A nanobody against bacterial dodecin

The target, the flavoprotein dodecin: MDRVYKKIEIVGISNKSFEDAVKNAIEKASKSLHGLAWFEITEQHGRIDNGKIAEFQVVLKVAFKLDE

The starting binder, a nanobody: EVQLLESGGGLVQPGGSLRLSCAASGRTSGIQSMGWFRQAPGKGREFVATIATSLDLTYYGDSVKGRFTISRDNSKNTAYLQMNSLRAEDTAVYYCAASRGILVDPGSEDAVAYWGQGTQVTVSS

Predicted structure:
């Protein structure tokens, strides 16, 4: 059986860590999308404020299975 | 292009422990996770655990959560699976898997780019 996946790009944000930014993004995506299978980390950024990291930002490509 | 060298299987009594190792060699750029699937006789391949290569992210299958711990050695491109509190149901061939993504859906094999040869784990009283 041939399987088809759609990939979308989303941005996760956290004031705690890159790991938390990933978890936030995947948790939110799984509430609206079925069949999430894997993700790829494509970018990591930070916003700096007053000499401190204010935000951790990750860009993900998330693959999810297309329904019939 | 990527080869996965597995070790660490064997025969163990219920309640015992084993540690599996998987070393990646070759063109490992672009691999974002390593992990294991397992296949018991007469069953499909089941997701066990995965670890990201760059961030502190791990995911476990429900049947092993709390008993198995996956880890990595950044300097050696090697993943380890510490299997504790082993049960007869854990008997299977364990396959190291390397992926260009990080698995979210336990049981999906489609993200796996490279497979190891498999390592037998037998839990028998």
């Amino acid at each position: 059986m041939d399987r088809v996946y759609k990939k979308i790009e989303i941005v996760g944000i956290s004031n705690k860590s890159f790991e938390d930014a990933v978890k936030n993004a995947i948790e939110k995506a799984s509430k609206s999308l079925h069949g999430l299978a894997w993700f790829e980390i494509t970018e990591q950024h930070g916003r700096i404020d007053n000499g401190k990291i204010a935000e951790f930002q990750v860009v993900l490509k998330v693959a999810f299975k297309l329904d019939e | 292009e990527v080869q996965l060298l597995e070790s660490g299987g064997g025969l163990v009594q219920p309640g015992g422990s084993l540690r599996l190792s998987c070393a990646a060699s070759g063109r490992t750029s672009g691999i974002q996770s390593m992990g294991w699937f397992r296949q018991a006789p007469g069953k499909g391949r089941e997701f066990v655990a995965t670890i990201a290569t760059s961030l502190d992210l791990t995911y476990y299958g429900d049947s092993v959560k709390g008993r198995f711990t996956i880890s990595r050695d950044n300097s050696k491109n090697t993943a380890y699976l510490q299997m504790n509190s082993l049960r007869a149901e854990d008997t299977a061939v364990y396959y190291c898997a390397a992926s260009r993504g990080i698995l979210v859906d336990p049981g999906s094999e489609d993200a796996v780019a490279y497979w190891g040869q498999g390592t037998q784990v037998t839990v028998s009283s």

The site combines a helix bearing Phe18, Glu19, Val22 and Lys23 with a strand running from Ala37 to Ile41, plus the nearby Arg3 and Tyr5. The binder's CDR2 lies against the helix, CDR3 pairs with the strand through backbone hydrogen bonds, and CDR1 contributes Gln32. Numbering is sequential along each chain and follows no antibody scheme.

Every structure here, and every gain or loss, is a computational estimate rather than a measurement. Each trial edits the binder and is compared with the baseline, the best design so far. Edits are carried forward only when they yield a new baseline.

Trial 1. The edits are tryptophan in place of Gln32, phenylalanine in place of Asp105 and tryptophan in place of Asp110. The predicted outcome is a greatly destabilized complex. The original residues hydrogen-bond to target Ile41, Ala37 and Tyr5, respectively, and Asp110 also forms a salt bridge with target Arg3. Three bulky aromatics may be too much for these polar positions, but no reliable structure emerges to show it.

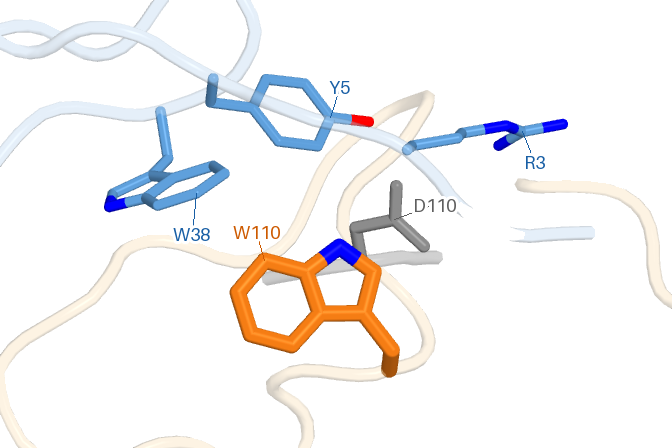
Tryptophan in place of Asp110 beside target Arg3, Tyr5 and Trp38, with the old side chain gray, the new one orange and target residues blue. Throughout, dashed lines are the polar contacts of just the one model drawn; only those that persist from model to model count as bonds in the text.

Trial 2. With isoleucine in place of Leu57 and arginine in place of Gly101, we would expect weaker binding than the baseline's. Leucine lies across Glu19, Val22 and Lys23 of the target helix, while isoleucine, branching closer to the backbone, reaches only Val22. Arg101 gains a salt bridge with target Glu40 but approaches the positively charged target Lys7. Poorer packing and repulsion may outweigh the new bridge.

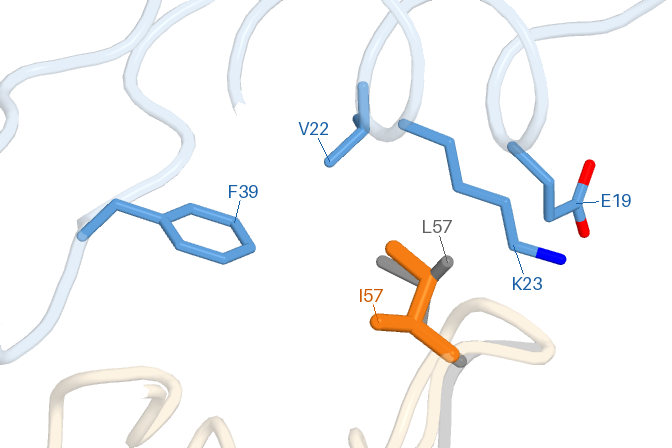
Isoleucine in place of Leu57, with target Glu19, Val22, Lys23 and Phe39.

Trial 3. Upon introducing histidine in place of Asp56, tyrosine in place of Asp105 and tryptophan in place of Asp110, the complex is predicted to form less readily. His56 preserves the contacts with target Glu19. Tyr105 rests on target Leu36 and Ala37 but loses the backbone bond to Ala37. Trp110 still touches target Arg3 and Tyr5, without the salt bridge or hydrogen bond. Aromatic surface seems a poor exchange for these polar links.

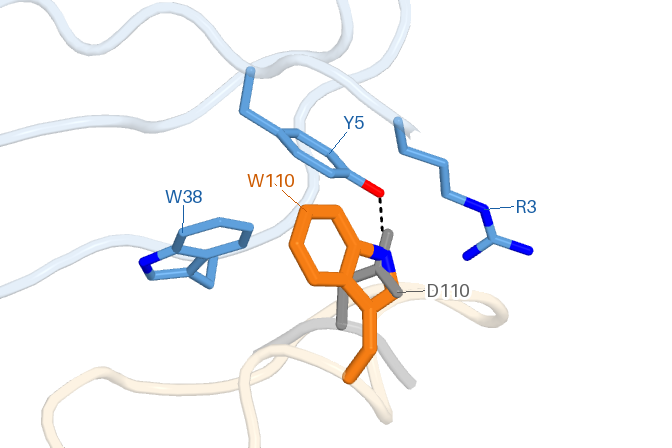
Tryptophan in place of Asp110, with target Arg3, Tyr5 and Trp38.

Trial 4. When glycine is introduced in place of Asp56, threonine in place of Tyr59 and arginine in place of Asp105, the modelled complex is weaker. Gly56 lets go of target Glu19, the short Thr59 cannot reach target Phe39, and Arg105 merely grazes target Leu36, giving up the backbone bond to Ala37. Each edit removes contact, so any could contribute.

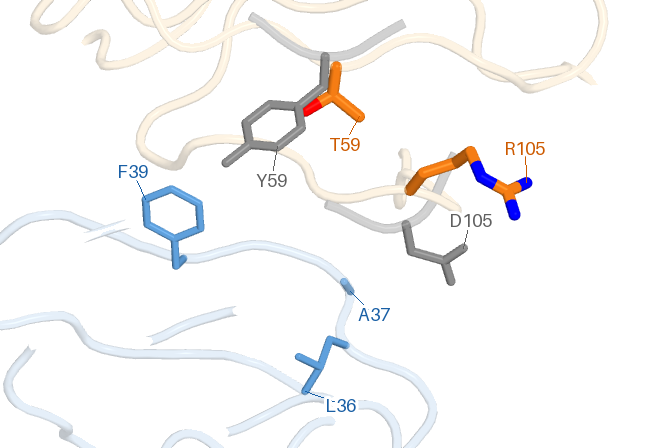
Arginine in place of Asp105 and threonine in place of Tyr59, with target Leu36, Ala37 and Phe39.

Trial 5. Relative to the baseline, tyrosine in place of Gln32, arginine in place of Asp56 and phenylalanine in place of Ala111 make a poorer predicted binder. Arg56 keeps the contacts with target Glu19 but forms no salt bridge, despite its complementary charge. Phe111 extends from target Trp38 to Glu40. Target Ile41, however, loses both its hydrogen bond from position 32 and its packing against binder Leu55, a plausible cost.

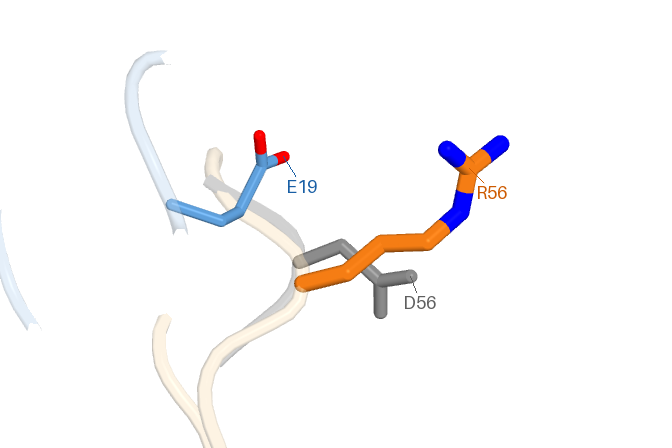
Arginine in place of Asp56, with target Glu19.

Trial 6. Next to the baseline, the variant with isoleucine in place of Val104, serine in place of Pro106 and aspartate in place of Gly107 is predicted to bind better. Ile104 retains the backbone pairing with target Ala37 and adds packing against it. Where glycine made no lasting contact, Asp107 forms a salt bridge with target Lys65 and a backbone hydrogen bond to target Tyr5. Position 106 stays off the target. The added contacts probably explain the gain, and all three edits enter the baseline.

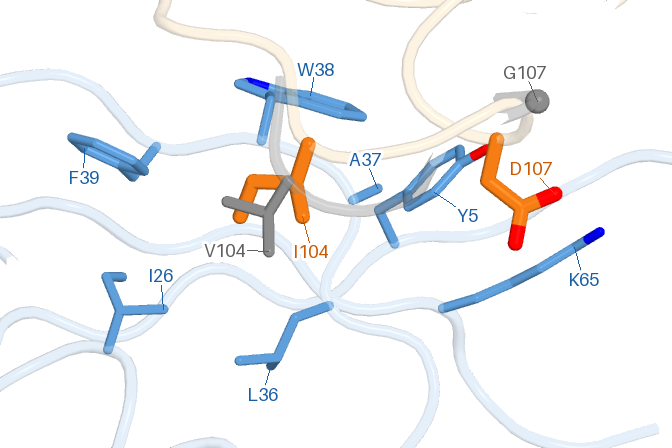
Isoleucine in place of Val104 and aspartate in place of Gly107, with target residues including Tyr5, Ala37, Phe39 and Lys65.

Trial 7. The edits are methionine in place of Tyr59, methionine in place of Leu103 and leucine in place of Ala111. The computed outcome is a strongly destabilized complex. Met59 loses the aromatic contact with target Phe39, Met103 loses an already marginal contact, and Leu111 meets target Trp38 as alanine does. Binder Leu55, Leu57 and Ile102 also shed contacts, suggesting that the hydrophobic patch loosens broadly.

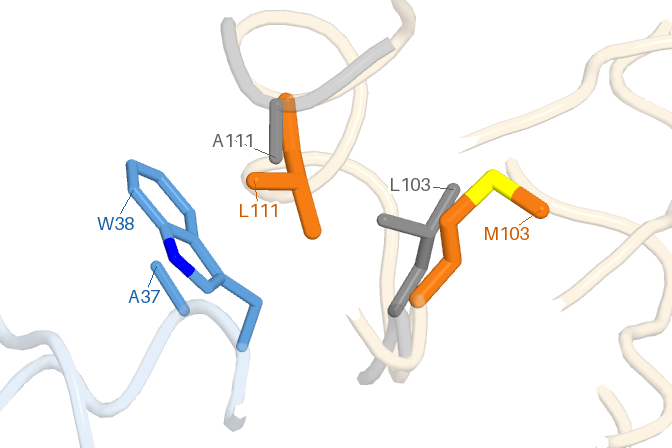
Leucine in place of Ala111 and methionine in place of Leu103, with target Ala37 and Trp38.

Trial 8. With phenylalanine in place of Tyr59, tyrosine in place of Leu103 and isoleucine in place of Ala111, we would expect weaker binding. Phe59 still meets target Phe39, Tyr103 only brushes target Ala37 and Trp38, and Ile111 remains against Trp38. The contacts are essentially unchanged and do not explain the decline.

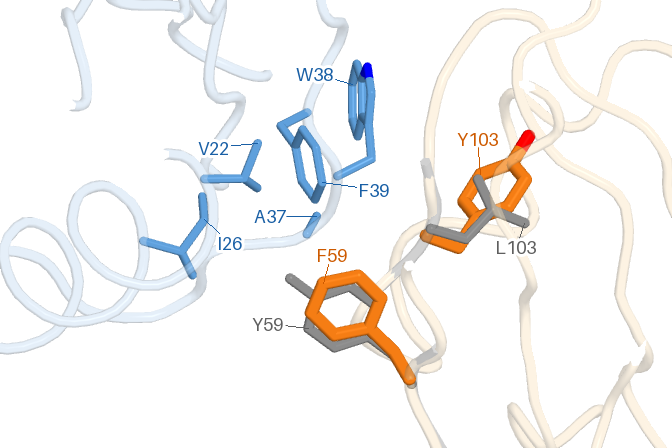
Phenylalanine in place of Tyr59 and tyrosine in place of Leu103, with target Val22, Ile26, Ala37, Trp38 and Phe39.

Trial 9. Upon introducing arginine in place of Leu55 and valine in place of Asp107, the complex is predicted to form far less readily. Arg55 finds a hydrogen bond to target Gln44 but abandons target Phe18, and neighboring binder Asp56 detaches from target Glu19. Val107 keeps the backbone bond to target Tyr5 but cannot pair with Lys65. Putting charge into a hydrophobic contact and removing it from a salt bridge may both hurt.

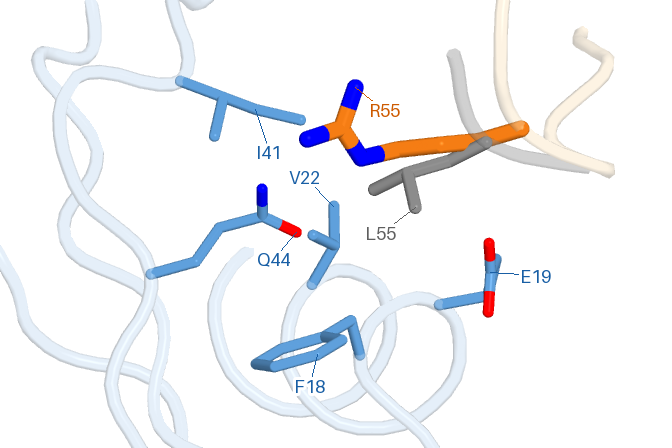
Arginine in place of Leu55, with target Phe18, Glu19, Val22, Ile41 and Gln44.

Trial 10. When leucine is introduced in place of Ile31, alanine in place of Gly101 and alanine in place of Ser108, the modelled complex is tighter. Position 31 remains off the target. Ala101 turns a glancing contact into packing on target Trp38, and Ala108 stays on that ring while leaving Ala37. Binder Asp110 now touches Trp38 too. Small methyl groups appear to seat CDR3 snugly around the indole, and all three edits enter the baseline.

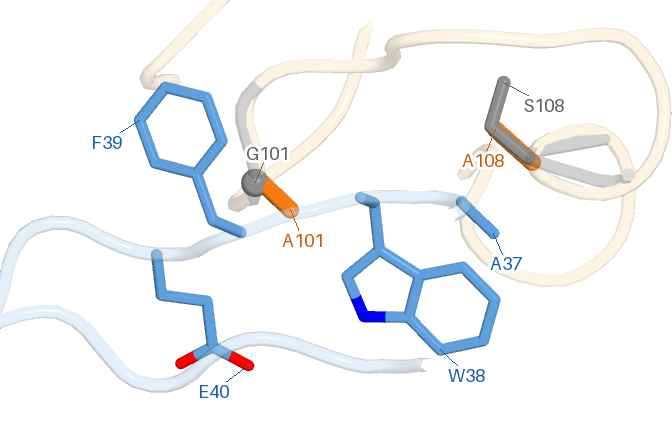
Alanine in place of Gly101 and of Ser108, with target Ala37, Trp38, Phe39 and Glu40.

Trial 11. Relative to the baseline, serine in place of Asp56 and serine in place of Asp105 make a better predicted binder. Ser56 keeps the backbone hydrogen bond and packing with target Glu19 while removing a negative charge beside it, which may ease repulsion. Ser105 trades packing on target Ala37 for a hydrogen bond to the backbone of target Leu36. Either could supply the gain, and both enter the baseline.

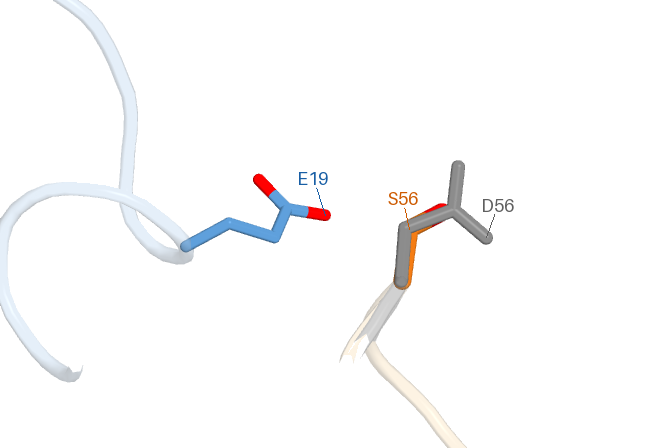
Serine in place of Asp56, with target Glu19.

Trial 12. Next to the baseline, the variant with proline in place of Gln32, phenylalanine in place of Ile102 and phenylalanine in place of Asp107 is predicted to bind much worse. Phe102 preserves the contacts with target Phe39 and Ile41, but Pro32 loses its hold on Ile41, and binder Leu55 leaves both Ile41 and Phe18. Phe107 lies against target Lys65 without offering it a countercharge. The damage seems spread across the interface.

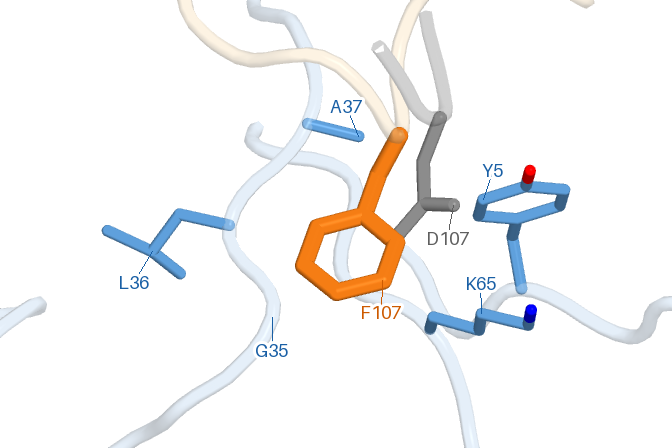
Phenylalanine in place of Asp107, with target Tyr5, Gly35, Leu36, Ala37 and Lys65.

Trial 13. The edits are glutamate in place of Gln32 and phenylalanine in place of Asp107. The predicted outcome is a severely destabilized complex. No trustworthy binding arrangement is found, so the reasoning rests on chemistry. Glutamate lacks the amide hydrogens that glutamine can donate to the backbone of target Ile41, and phenylalanine cannot form the salt bridge with target Lys65.

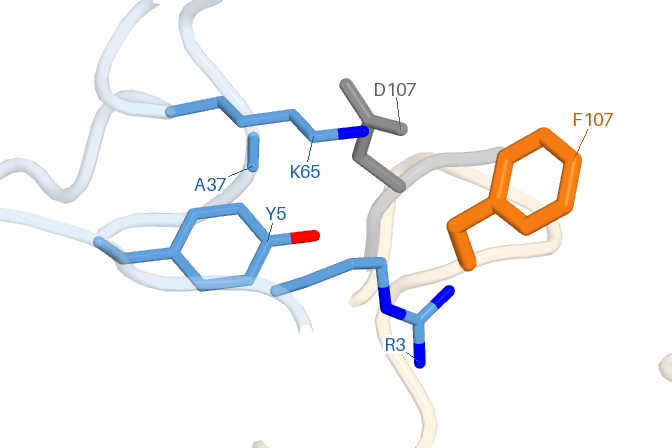
Phenylalanine in place of Asp107, with target Arg3, Tyr5, Ala37 and Lys65.

Trial 14. With glutamate in place of Gln32, asparagine in place of Ile104 and tyrosine in place of Asp107, we would expect far weaker binding. Glu32 disengages from target Ile41. Asn104 maintains the backbone pairing but loses packing on target Leu36 and Ala37, and Tyr107 touches target Lys65 without a salt bridge. Preserved backbone bonds appear insufficient when the side chains no longer suit their surroundings.

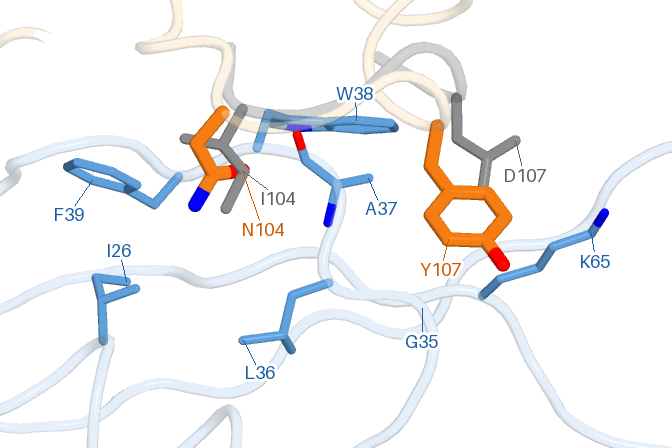
Tyrosine in place of Asp107 and asparagine in place of Ile104, with target residues including Leu36, Ala37, Phe39 and Lys65.

Trial 15. Upon introducing aspartate in place of Arg100 and tyrosine in place of Leu103, the complex is predicted to form much less readily. The original residues only skim the target strand. Asp100 instead pairs with target Lys28 and Tyr103 rests on target Ile8 and Ile10, outside the original site, while binder Leu55, Ile104 and Asp110 lose contacts. This suggests a shifted binder, so even peripheral residues may help set its position.

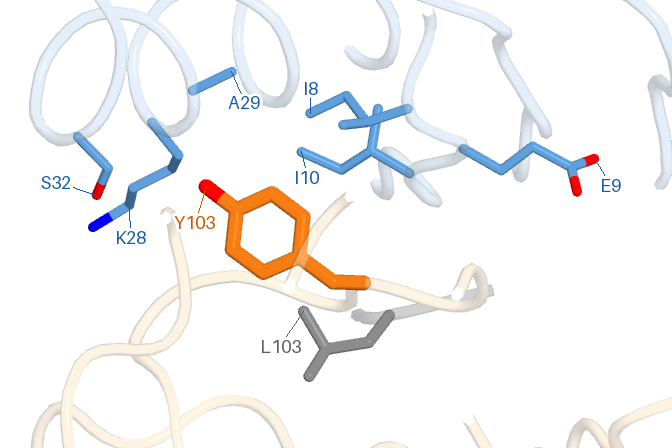
Tyrosine in place of Leu103, with the old binder laid onto the new pose, near target residues including Ile8, Ile10 and Lys28.

Trial 16. When isoleucine is introduced in place of Leu55, arginine in place of Ser56 and glycine in place of Ala111, the modelled complex is weaker. Ile55 no longer reaches target Phe18, Arg56 again forms no salt bridge with target Glu19, and Gly111 scarcely meets target Trp38. Thinner packing on the two aromatic rings is a likely cause.

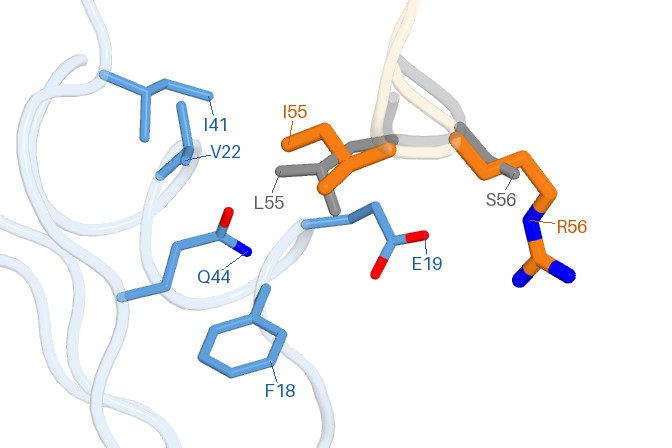
Isoleucine in place of Leu55 and arginine in place of Ser56, with target Phe18, Glu19, Val22, Ile41 and Gln44.

Trial 17. Relative to the baseline, valine in place of Leu55 and asparagine in place of Asp107 make a far poorer predicted binder. The shorter Val55 holds only target Ile41, losing Phe18 and Glu19, and binder Ser56 also releases Glu19. Asn107 resembles aspartate in shape and stays on target Tyr5, but lacks the charge to pair with Lys65. Both changes are chemically modest, yet each removes a specific interaction.

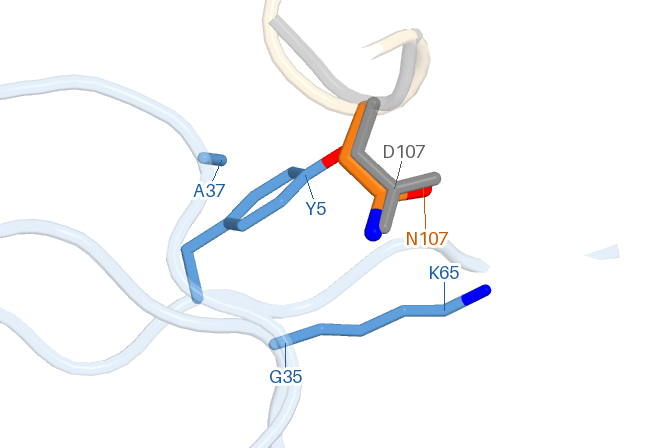
Asparagine in place of Asp107, with target Tyr5, Gly35, Ala37 and Lys65.

Trial 18. Next to the baseline, the variant with methionine in place of Leu57, valine in place of Asp107 and leucine in place of Ala111 is predicted to bind far worse. Met57 exchanges target Lys23 for Phe39, and Val107 forfeits the bridge to target Lys65. Leu111 remains on target Trp38, but adjacent binder Asp110 loses its packing on target Arg3 and Tyr5. Disruption around both CDR3 aspartates may explain the drop.

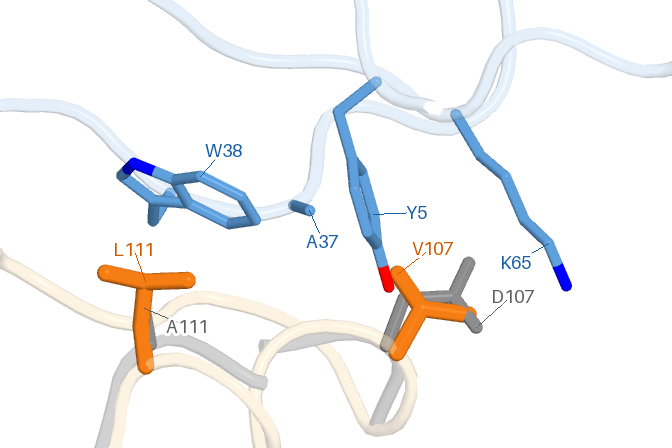
Valine in place of Asp107 and leucine in place of Ala111, with target Tyr5, Ala37, Trp38 and Lys65.

Trial 19. The edits are phenylalanine in place of Ala101, tryptophan in place of Ile102 and leucine in place of Ile104. The computed outcome is a greatly destabilized complex. The backbone pairing survives, Phe101 spreads onto target Phe39 and Glu40, and Leu104 reaches target Ile26 and Trp38. However, binder Gln32 loses target Ile41 and binder Leu55 loses target Phe18. A bulkier CDR3 may pry the other loops away.

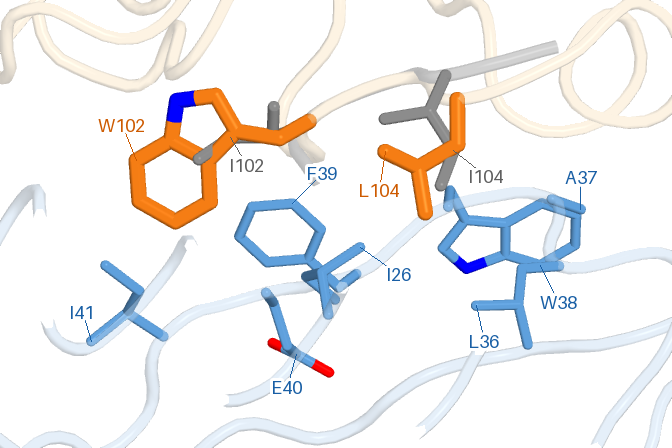
Leucine in place of Ile104 and tryptophan in place of Ile102, with target residues including Ile26, Trp38, Phe39 and Ile41.

The best design is the baseline from trial 11, which combines the edits of trials 6, 10 and 11. It has a confidently modelled interface and is predicted to bind far better than the starting nanobody.

Its sequence: EVQLLESGGGLVQPGGSLRLSCAASGRTSGLQSMGWFRQAPGKGREFVATIATSLSLTYYGDSVKGRFTISRDNSKNTAYLQMNSLRAEDTAVYYCAASRAILISSDAEDAVAYWGQGTQVTVSS

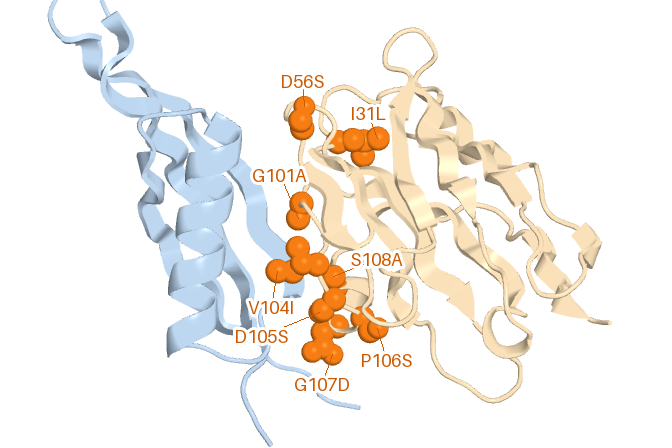
The whole final complex, with the target pale blue, the binder pale orange and side chains that differ from the start shown as orange spheres.

Because edits always come in groups, the preferences of single positions are inferences. Along the target strand, the predictions favor backbone pairing with Phe39 and Ala37, supported by isoleucines at binder positions 102 and 104. They favor alanines at 101, 108 and 111 around target Trp38, and small polar serines at 56 and 105, beside target Glu19 and Leu36. The helix appears to need the reach of leucine at binder positions 55 and 57, while binder Tyr59 covers target Phe39 and binder Gln32 hydrogen-bonds to the backbone of target Ile41. Negative charge is favored at binder positions 107 and 110, opposite target Lys65 and Arg3.

The predictions argue against neutralizing either aspartate, replacing Gln32, shortening or charging Leu55, and crowding CDR3 with aromatics. In these models, added contact is seldom worthwhile if it disturbs the salt bridges or the binder's hold on target Phe18 and Ile41.